# Engineering a minibinder against a MaoC-like protein from Austwickia

The starting design was a 63-residue minibinder with three helices and a long loop between the second and third. Modelling could not place it reliably on its target, a MaoC-like domain-containing protein from Austwickia. All structures and binding effects here were computed from modelled interfaces, not measured.

Target sequence: MTSMKISDVAEGDVLGPLTVPVDRERLLAYAAASGDHNRIHWDSQVARSVGLPDVIAHGMWTMGSAIEVLGPLAADPGSIRHYSTKFVSPVVVPSSGAVEITVVGEVKKVTACDVMIELEVRCAQEKVLSRTRVVLASDQEKAAN

Starting design: MSEVREIARAVLDNSGARDVYEALKFFLERWHEANGGDEDDVDIEDSEVFRELREVFREARRR

Predicted starting complex, target first:
Amino acid sequence: MTSMKISDVAEGDVLGPLTVPVDRERLLAYAAASGDHNRIHWDSQVARSVGLPDVIAHGMWTMGSAIEVLGPLAADPGSIRHYSTKFVSPVVVPSSGAVEITVVGEVKKVTACDVMIELEVRCAQEKVLSRTRVVLASDQEKAAN
Amino acid sequence: MSEVREIARAVLDNSGARDVYEALKFFLERWHEANGGDEDDVDIEDSEVFRELREVFREARRR
Repeated sequence: MTSMKISDVAEGDVLGPLTVPVDRERLLAYAAASGDHNRIHWDSQVARSVGLPDVIAHGMWTMGSAIEVLGPLAADPGSIRHYSTKFVSPVVVPSSGAVEITVVGEVKKVTACDVMIELEVRCAQEKVLSRTRVVLASDQEKAAN
Repeated sequence: MSEVREIARAVLDNSGARDVYEALKFFLERWHEANGGDEDDVDIEDSEVFRELREVFREARRR
């Protein structure tokens, strides 16, 4: 197992791949914990009525799960200065079994103060997030707070 | 500030999260709902929010 400090990364360094499974039970737990009870996340008939193939995962579940790829760099979310994405395709979750998202991160910019990492997030080889960027404060900036 | 801490605590207590990254994804959803962001575009640039989240999770992990 290799861990890296934020201060030790270089442009072009790659994180992952990480796979994160999701099934219908996980979506129900996420809905309960998050408070987002939109029926497209648990009701197939409603999901199809609005043009979706079936029940889909919450976009924020995908966004939150993708950031787990950063685990080797930092132990807590306090280093995150900025996290942005655009939801571009749904993560469709079957009635039985699981589907997985795959996450790869690449360090795109390193400065004295921060590190910018771009994430590629796919489900079944389709991008589900675009323009996904995380900015992490350097270890020095975390200590200053 | 107390709203951020209350939300983070509720997520930890009710989610079964095993570590800080698990809890973060639940927190992001609640934060987004509270702040009325664009459904397809999400942009979170408030470092004080993440700092407060860190403090709550560190306190919880000591228990």

Each mutant was built on, and compared with, the best design so far, called the baseline. Every swap was in the binder, and target residues are identified as such.

## Glu22Phe and Glu29Tyr

Glu22Phe with Glu29Tyr was predicted to leave binding about the same. Two acids on helix 2 became aromatic, but the binder still had no dependable placement. The starting design remained the baseline.

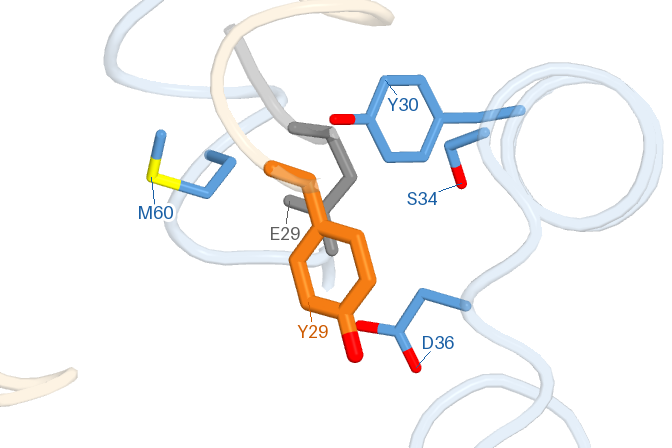
Glu29Tyr with target Tyr30, Ser34, Asp36 and Met60; close-ups show old side chains in gray, new ones in orange and target residues in blue. Only one of the repeated predictions is pictured each time, with dashes for its possible hydrogen bonds; the description keeps to bonds found in a majority of the models.

## Asn14Arg and Glu22Phe

With Asn14Arg and Glu22Phe applied, predicted binding was maintained. A positive charge on helix 1 and a ring on helix 2 did not settle the complex, and neither was kept.

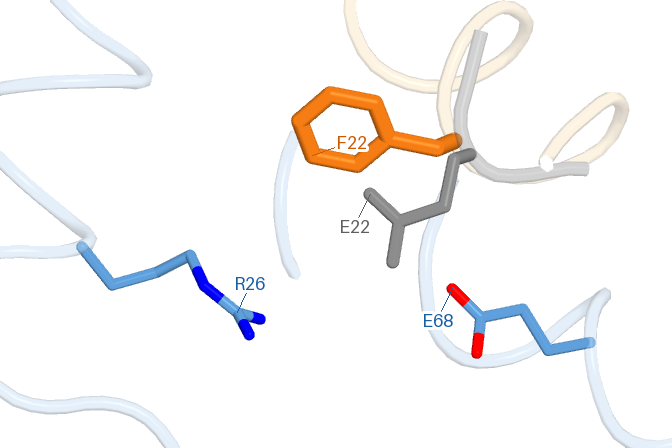
Glu22Phe with target Arg26 and Glu68.

## Lys25Leu and Leu28Met

Lys25Leu with Leu28Met also made no appreciable difference to computed binding. Helix 2 lost a charge and became more hydrophobic, yet its position stayed uncertain. The baseline stood.

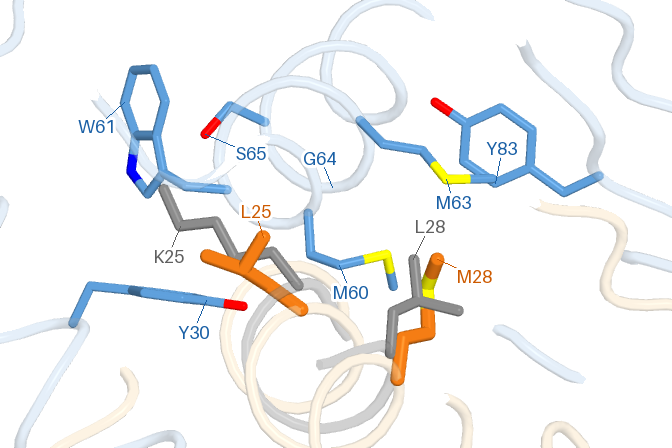
Lys25Leu and Leu28Met with target Tyr30, Met60, Trp61, Met63 and Gly64.

## Glu29Leu, Glu33Leu, Ile44Val and Leu53Ile

The Glu29Leu, Glu33Leu, Ile44Val and Leu53Ile mutant was predicted to bind about as well as the baseline. Replacing acids on helix 2, with conservative changes in the long loop and helix 3, produced no trustworthy interface. All were dropped.

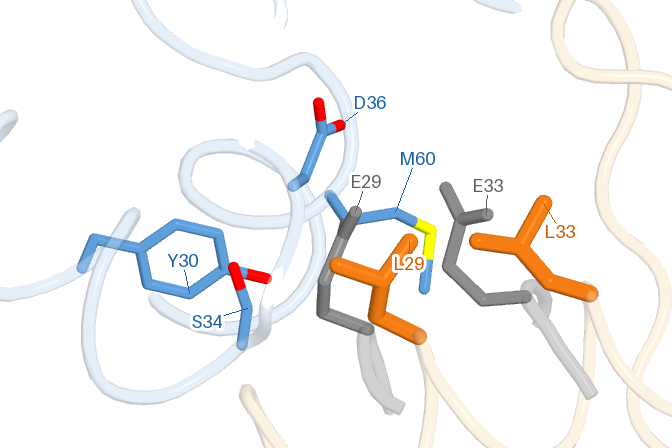
Glu29Leu and Glu33Leu with target Tyr30, Ser34, Asp36 and Met60.

## Tyr21Lys, Val42Arg, Ile44Leu and Glu45Tyr

Tyr21Lys, Val42Arg, Ile44Leu and Glu45Tyr together gave a binder likely looser than the baseline, and were discarded. Charges replaced hydrophobic side chains on helix 2 and in the loop, but neither design docked convincingly, so contacts could not explain the decline.

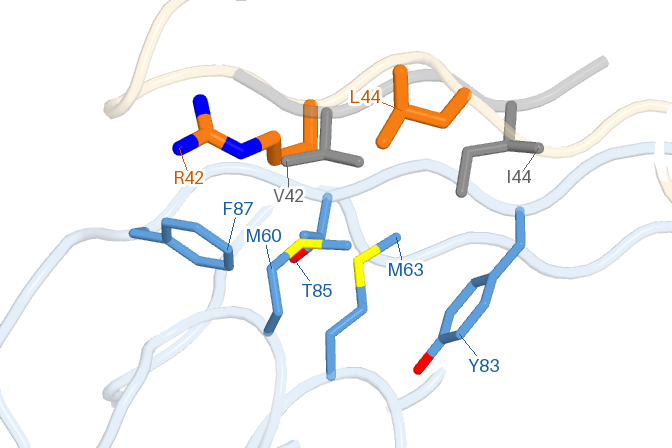
Val42Arg and Ile44Leu with target Met60, Met63, Tyr83, Thr85 and Phe87.

## Lys25Ala and Phe26Val

Lys25Ala with Phe26Val enhanced predicted binding and became the baseline. The binder now took up a defined position. On helix 2, Ala25 nestled against the target's Tyr30 and Trp61, its backbone hydrogen bonding to that tyrosine, while Val26 met the target's Tyr30, Ala33 and Ser34.

Smaller side chains probably let the helix approach closely. That would fit the earlier failure of the bulkier Leu25 to help, although neither swap was tested alone.

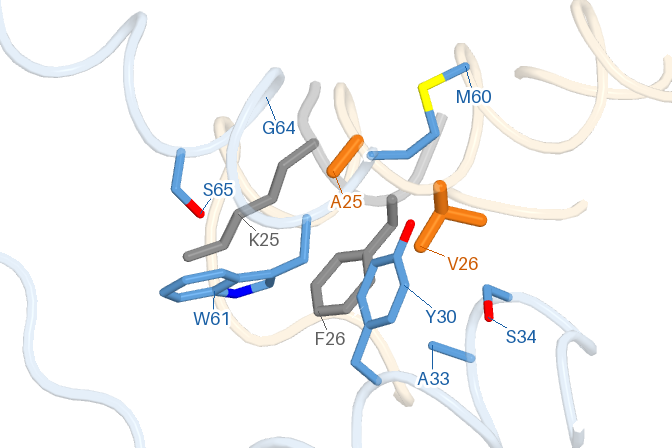
Lys25Ala and Phe26Val with target Tyr30, Ala33, Ser34 and Trp61.

## Tyr21Leu and Phe50Leu

Tyr21Leu with Phe50Leu was predicted to make the binder worse and was rejected. Tyr21 on helix 2 had rested on the target's Ile67 and Glu68, and Phe50 on helix 3 against its Ile80 and Arg81. With leucines, the defined placement disappeared, suggesting that at least one broad ring was an anchor.

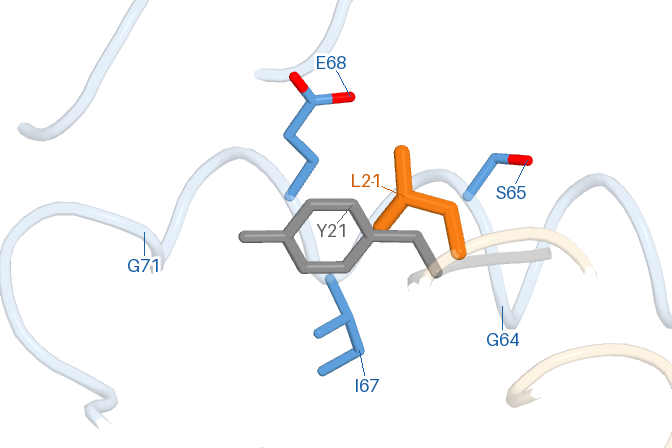
Tyr21Leu with target Gly64, Ile67 and Glu68.

## Glu22Phe, Glu29Tyr, Asp41Glu and Glu45Ser

With Glu22Phe, Glu29Tyr, Asp41Glu and Glu45Ser applied, predicted binding improved, and all were carried forward. Glu22 had formed a salt bridge with the target's Arg26 and a hydrogen bond with its Trp61. Phe22 instead spread across target Arg26, Ala29, Tyr30 and Ala33.

Glu29 had hydrogen bonded to the target's Tyr30 but sat near its negatively charged Asp36. Tyr29 lay against target Ser34, Asp36 and Met60, plausibly relieving repulsion. In the loop, Glu41 stayed against target Lys86 but lacked Asp41's salt bridge to target Arg131, and Ser45 still touched target His82.

The same aromatic pair had made no difference in the starting design. It may have needed a seated helix, or the loop swaps may have supplied the gain.

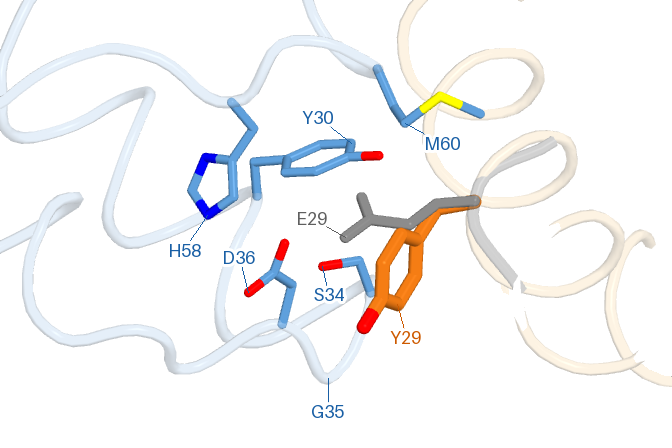
Glu29Tyr with target Tyr30, Ser34, Asp36 and Met60.

## Val42Pro and Arg54Gly

Val42Pro with Arg54Gly greatly enhanced predicted binding and became the baseline. In the loop, Pro42 retained valine's contacts with the target's Met60, Met63 and Phe87. It also kept the backbone hydrogen bond to target Thr85 and now pressed against that residue. Proline may have stiffened the loop in a useful shape.

On helix 3, Arg54 had leaned on the target's Gly78, whereas Gly54 only grazed the target's Asp76 to Gly78 loop. Removing the side chain perhaps let the binder settle: Phe50 shifted from target Arg81 to Pro77, and Ala25 reached target Gly64. The two contributions could not be separated.

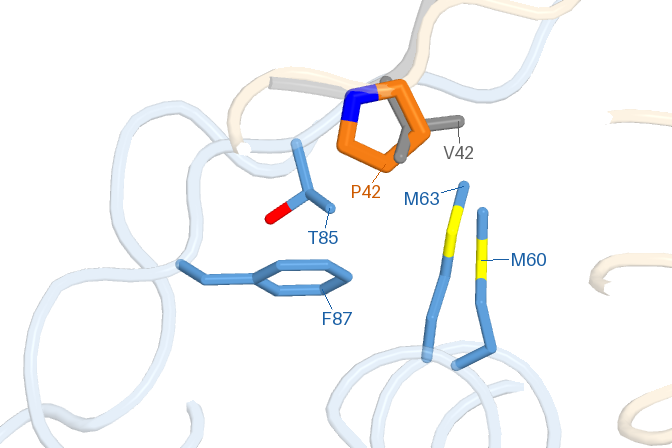
Val42Pro with target Met60, Met63, Thr85 and Phe87.

## Asp19Phe and Val26Met

The Asp19Phe and Val26Met mutant was a far worse predicted binder, and the baseline stayed. Phe19, just before helix 2, reached the target's Arg26 where aspartate had made no lasting contact. Met26, however, lost valine's contact with target Tyr30, and Phe50 left target Pro77 and Tyr83. Like the original phenylalanine, methionine may have been too large at position 26.

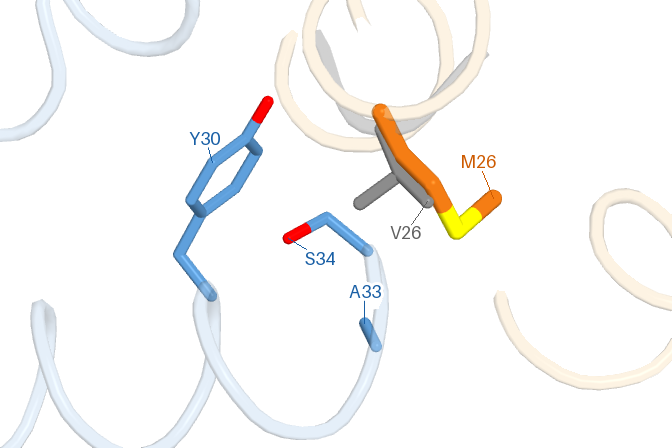
Val26Met with target Tyr30, Ala33 and Ser34.

## Arg51His and Gly54Asn

Arg51His with Gly54Asn gave a binder likely much looser than the baseline, and was dropped. His51 gave up a faint contact with the target's Gly78. Asn54 pressed into the target's Asp76 to Gly78 loop and hydrogen bonded to Asp76, but the binder's Arg58 lost its contact with that aspartate. A side chain at 54 may have propped helix 3 away, at a cost the hydrogen bond could not repay.

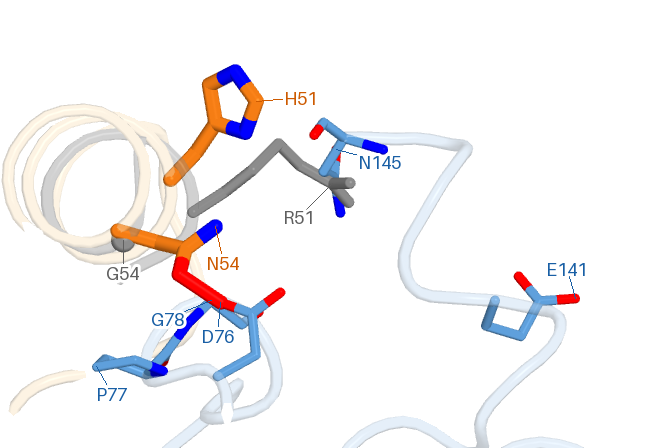
Gly54Asn and Arg51His with target Asp76, Pro77, Gly78 and Asn145.

## Tyr29Arg and Leu53Ile

Tyr29Arg with Leu53Ile sharply diminished predicted binding and was not kept. Arg29 retained tyrosine's neighbors and added a salt bridge to the target's Asp36, while Ile53 touched target Pro77 as leucine had. These contacts did not explain the loss. Partly burying a charge beside target Met60 may have been costly, or the β-branched isoleucine may have strained helix 3.

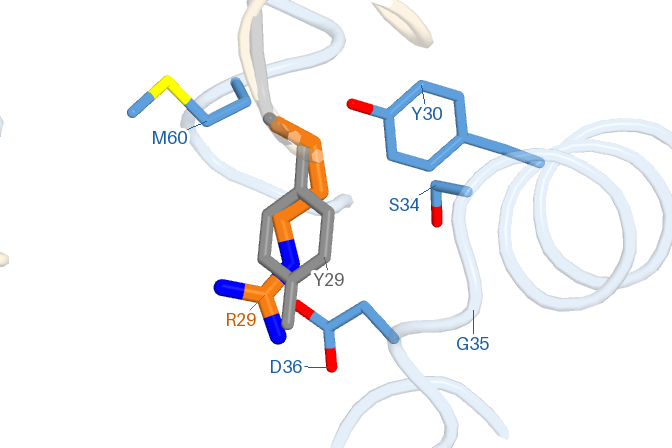
Tyr29Arg with target Ser34, Asp36 and Met60.

## Asp19Trp and Arg62Met

Asp19Trp with Arg62Met was predicted to make binding far worse, leaving the baseline in place. Trp19 reached the target's Arg26, while position 62 on helix 3 stayed clear of the interface. Arg18 gained a salt bridge to target Glu68, among other new contacts, but Ala25, Ser45 and Ser47 lost target Gly64, His82 and Arg81, respectively. Both aromatics tried at 19 accompanied large losses, hinting that bulk there disturbed the fit.

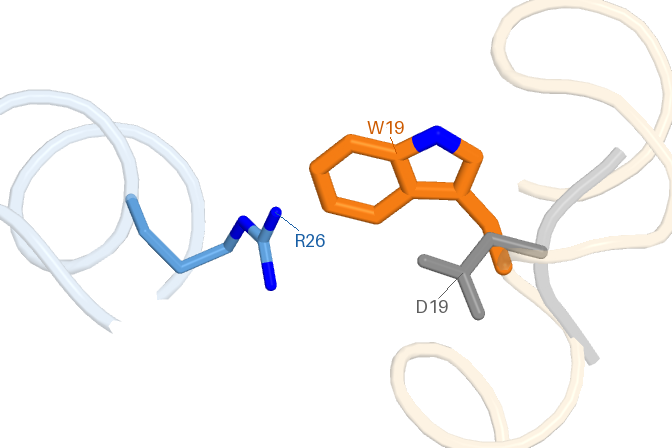
Asp19Trp with target Arg26.

## Asp43Val and Ser47Gly

With Asp43Val and Ser47Gly applied, predicted binding was enhanced, giving a new baseline. In the loop, Val43 kept aspartate's contact with the target's Ser84 but released its His82, which now hydrogen bonded to Ser45. On helix 3, Ser47 had rested on target Arg81, whereas Gly47 only skimmed it and Ile80. Valine favors extended backbones and may have suited lying beside the target's strand, while glycine may have eased crowding.

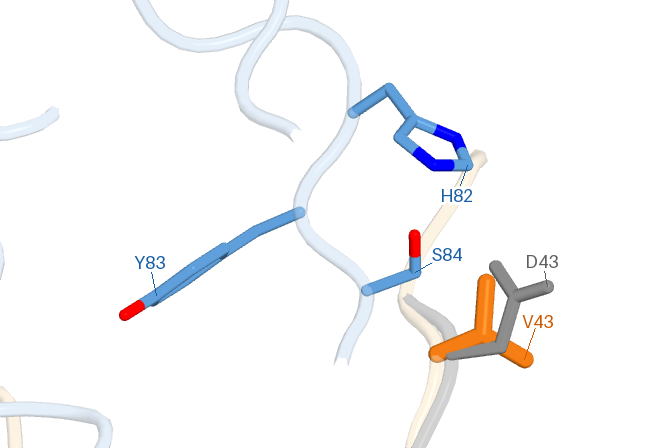
Asp43Val with target His82, Tyr83 and Ser84.

## Tyr21Gln and Phe22Val

Tyr21Gln with Phe22Val reduced predicted binding and was rejected. Gln21 touched the target's Ser65 and Glu68 but lost its hydrophobic Ile67. Val22 held none of phenylalanine's contacts along the target helix from Arg26 to Ala33. Although Val20 and Leu24 found new partners, Ala25 and Phe50 lost some, suggesting that the rings had helped hold the binder in register.

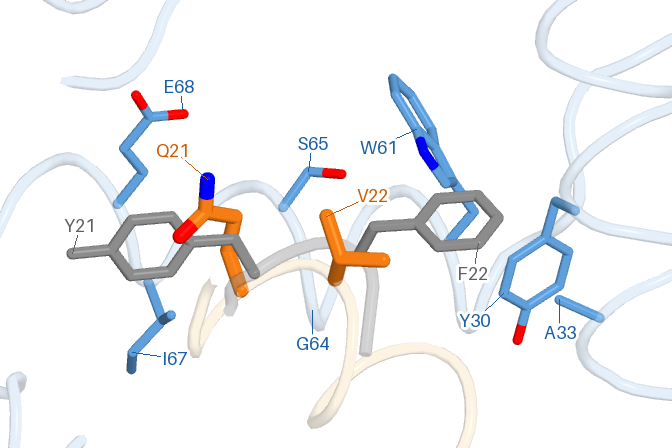
Tyr21Gln and Phe22Val with target Tyr30, Ala33, Ser65, Ile67 and Glu68.

## Arg30Leu, Asp38Ser, Glu39Pro and Arg58Glu

The Arg30Leu, Asp38Ser, Glu39Pro and Arg58Glu mutant was a worse predicted binder and was discarded. Leu30 on helix 2 could not reproduce arginine's hydrogen bond to the backbone of target Ala33. Glu58 on helix 3 forfeited a salt bridge to target Asp76. Loop positions 38 and 39 made little or no contact either way, so the lost arginines were the likelier cause.

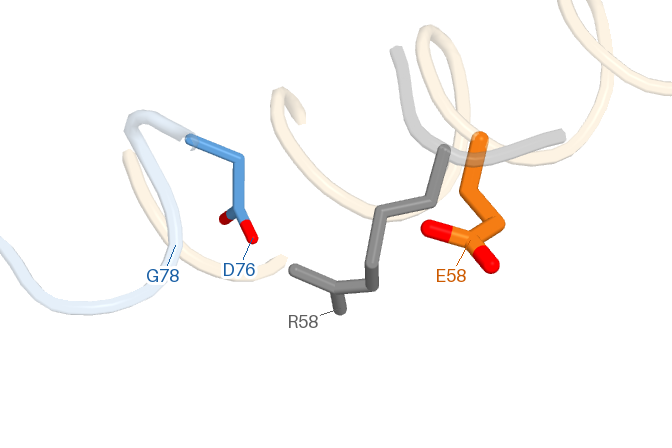
Arg58Glu with target Asp76 and Gly78.

## Asn14Arg and Val20Thr

Asn14Arg with Val20Thr gave a binder likely on par with the baseline, and was not adopted. Arg14 merely brushed the target's Ala33, as asparagine had. Thr20 on helix 2 sat more firmly against target Pro77 than valine, without evident benefit. Both positions appeared peripheral.

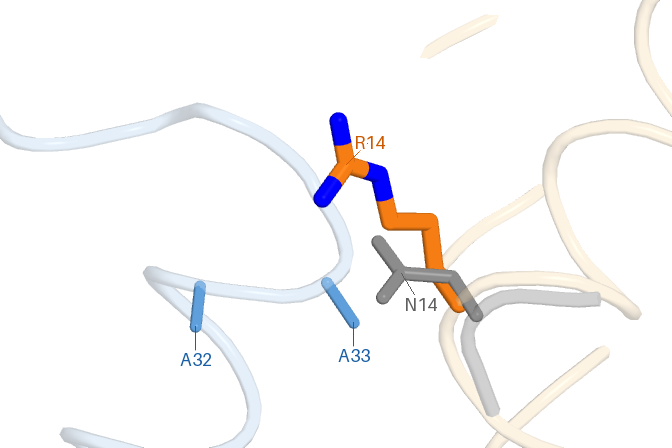
Asn14Arg with target Ala32 and Ala33.

## The final design

The best design was the baseline established by Asp43Val and Ser47Gly. It also carried Glu22Phe, Lys25Ala, Phe26Val, Glu29Tyr, Asp41Glu, Val42Pro, Glu45Ser and Arg54Gly. It was predicted to bind far better than the start, with a confidently modelled interface.

Final sequence: MSEVREIARAVLDNSGARDVYFALAVFLYRWHEANGGDEDEPVISDGEVFRELGEVFREARRR

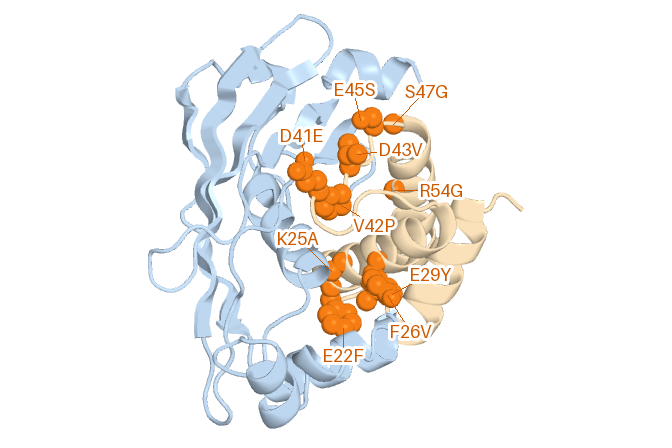
The final complex, with the target in pale blue, the binder in pale orange and side chains differing from the start as orange spheres.

## What the target wants from a binder

On helix 2, the predictions favored small residues flanked by aromatics. Ala25 and Val26 fitted closely around the target's Tyr30. Tyr21 covered target Ile67 and Glu68, Phe22 lay along target Arg26 to Ala33, and Tyr29 sat by target Asp36 and Met60. Arg30 added a hydrogen bond to the target's backbone.

In the long loop, they favored an extended segment whose residues 40, 42 and 44 paired backbone to backbone with the target's Phe87, Thr85 and Tyr83. Pro42 met the target's Met60 and Met63, Val43 rested on its Ser84, and Ser45 hydrogen bonded to its His82. In the final model, Glu41 formed salt bridges with target Lys86 and Arg131.

On helix 3, they favored glycines at 47 and 54, with hydrophobic Phe50, Leu53 and Phe57 around the target's Pro77, and a positive Arg58 opposite its Asp76.

The predictions argued against bulk at binder positions 19, 25, 26 and 54, a charge at 29, removing the rings at 21, 22 and 50, and losing the arginines at 30 and 58. Because swaps always came in groups, these preferences remain inferences. Overall, close fit appeared to matter more than an added hydrogen bond or salt bridge.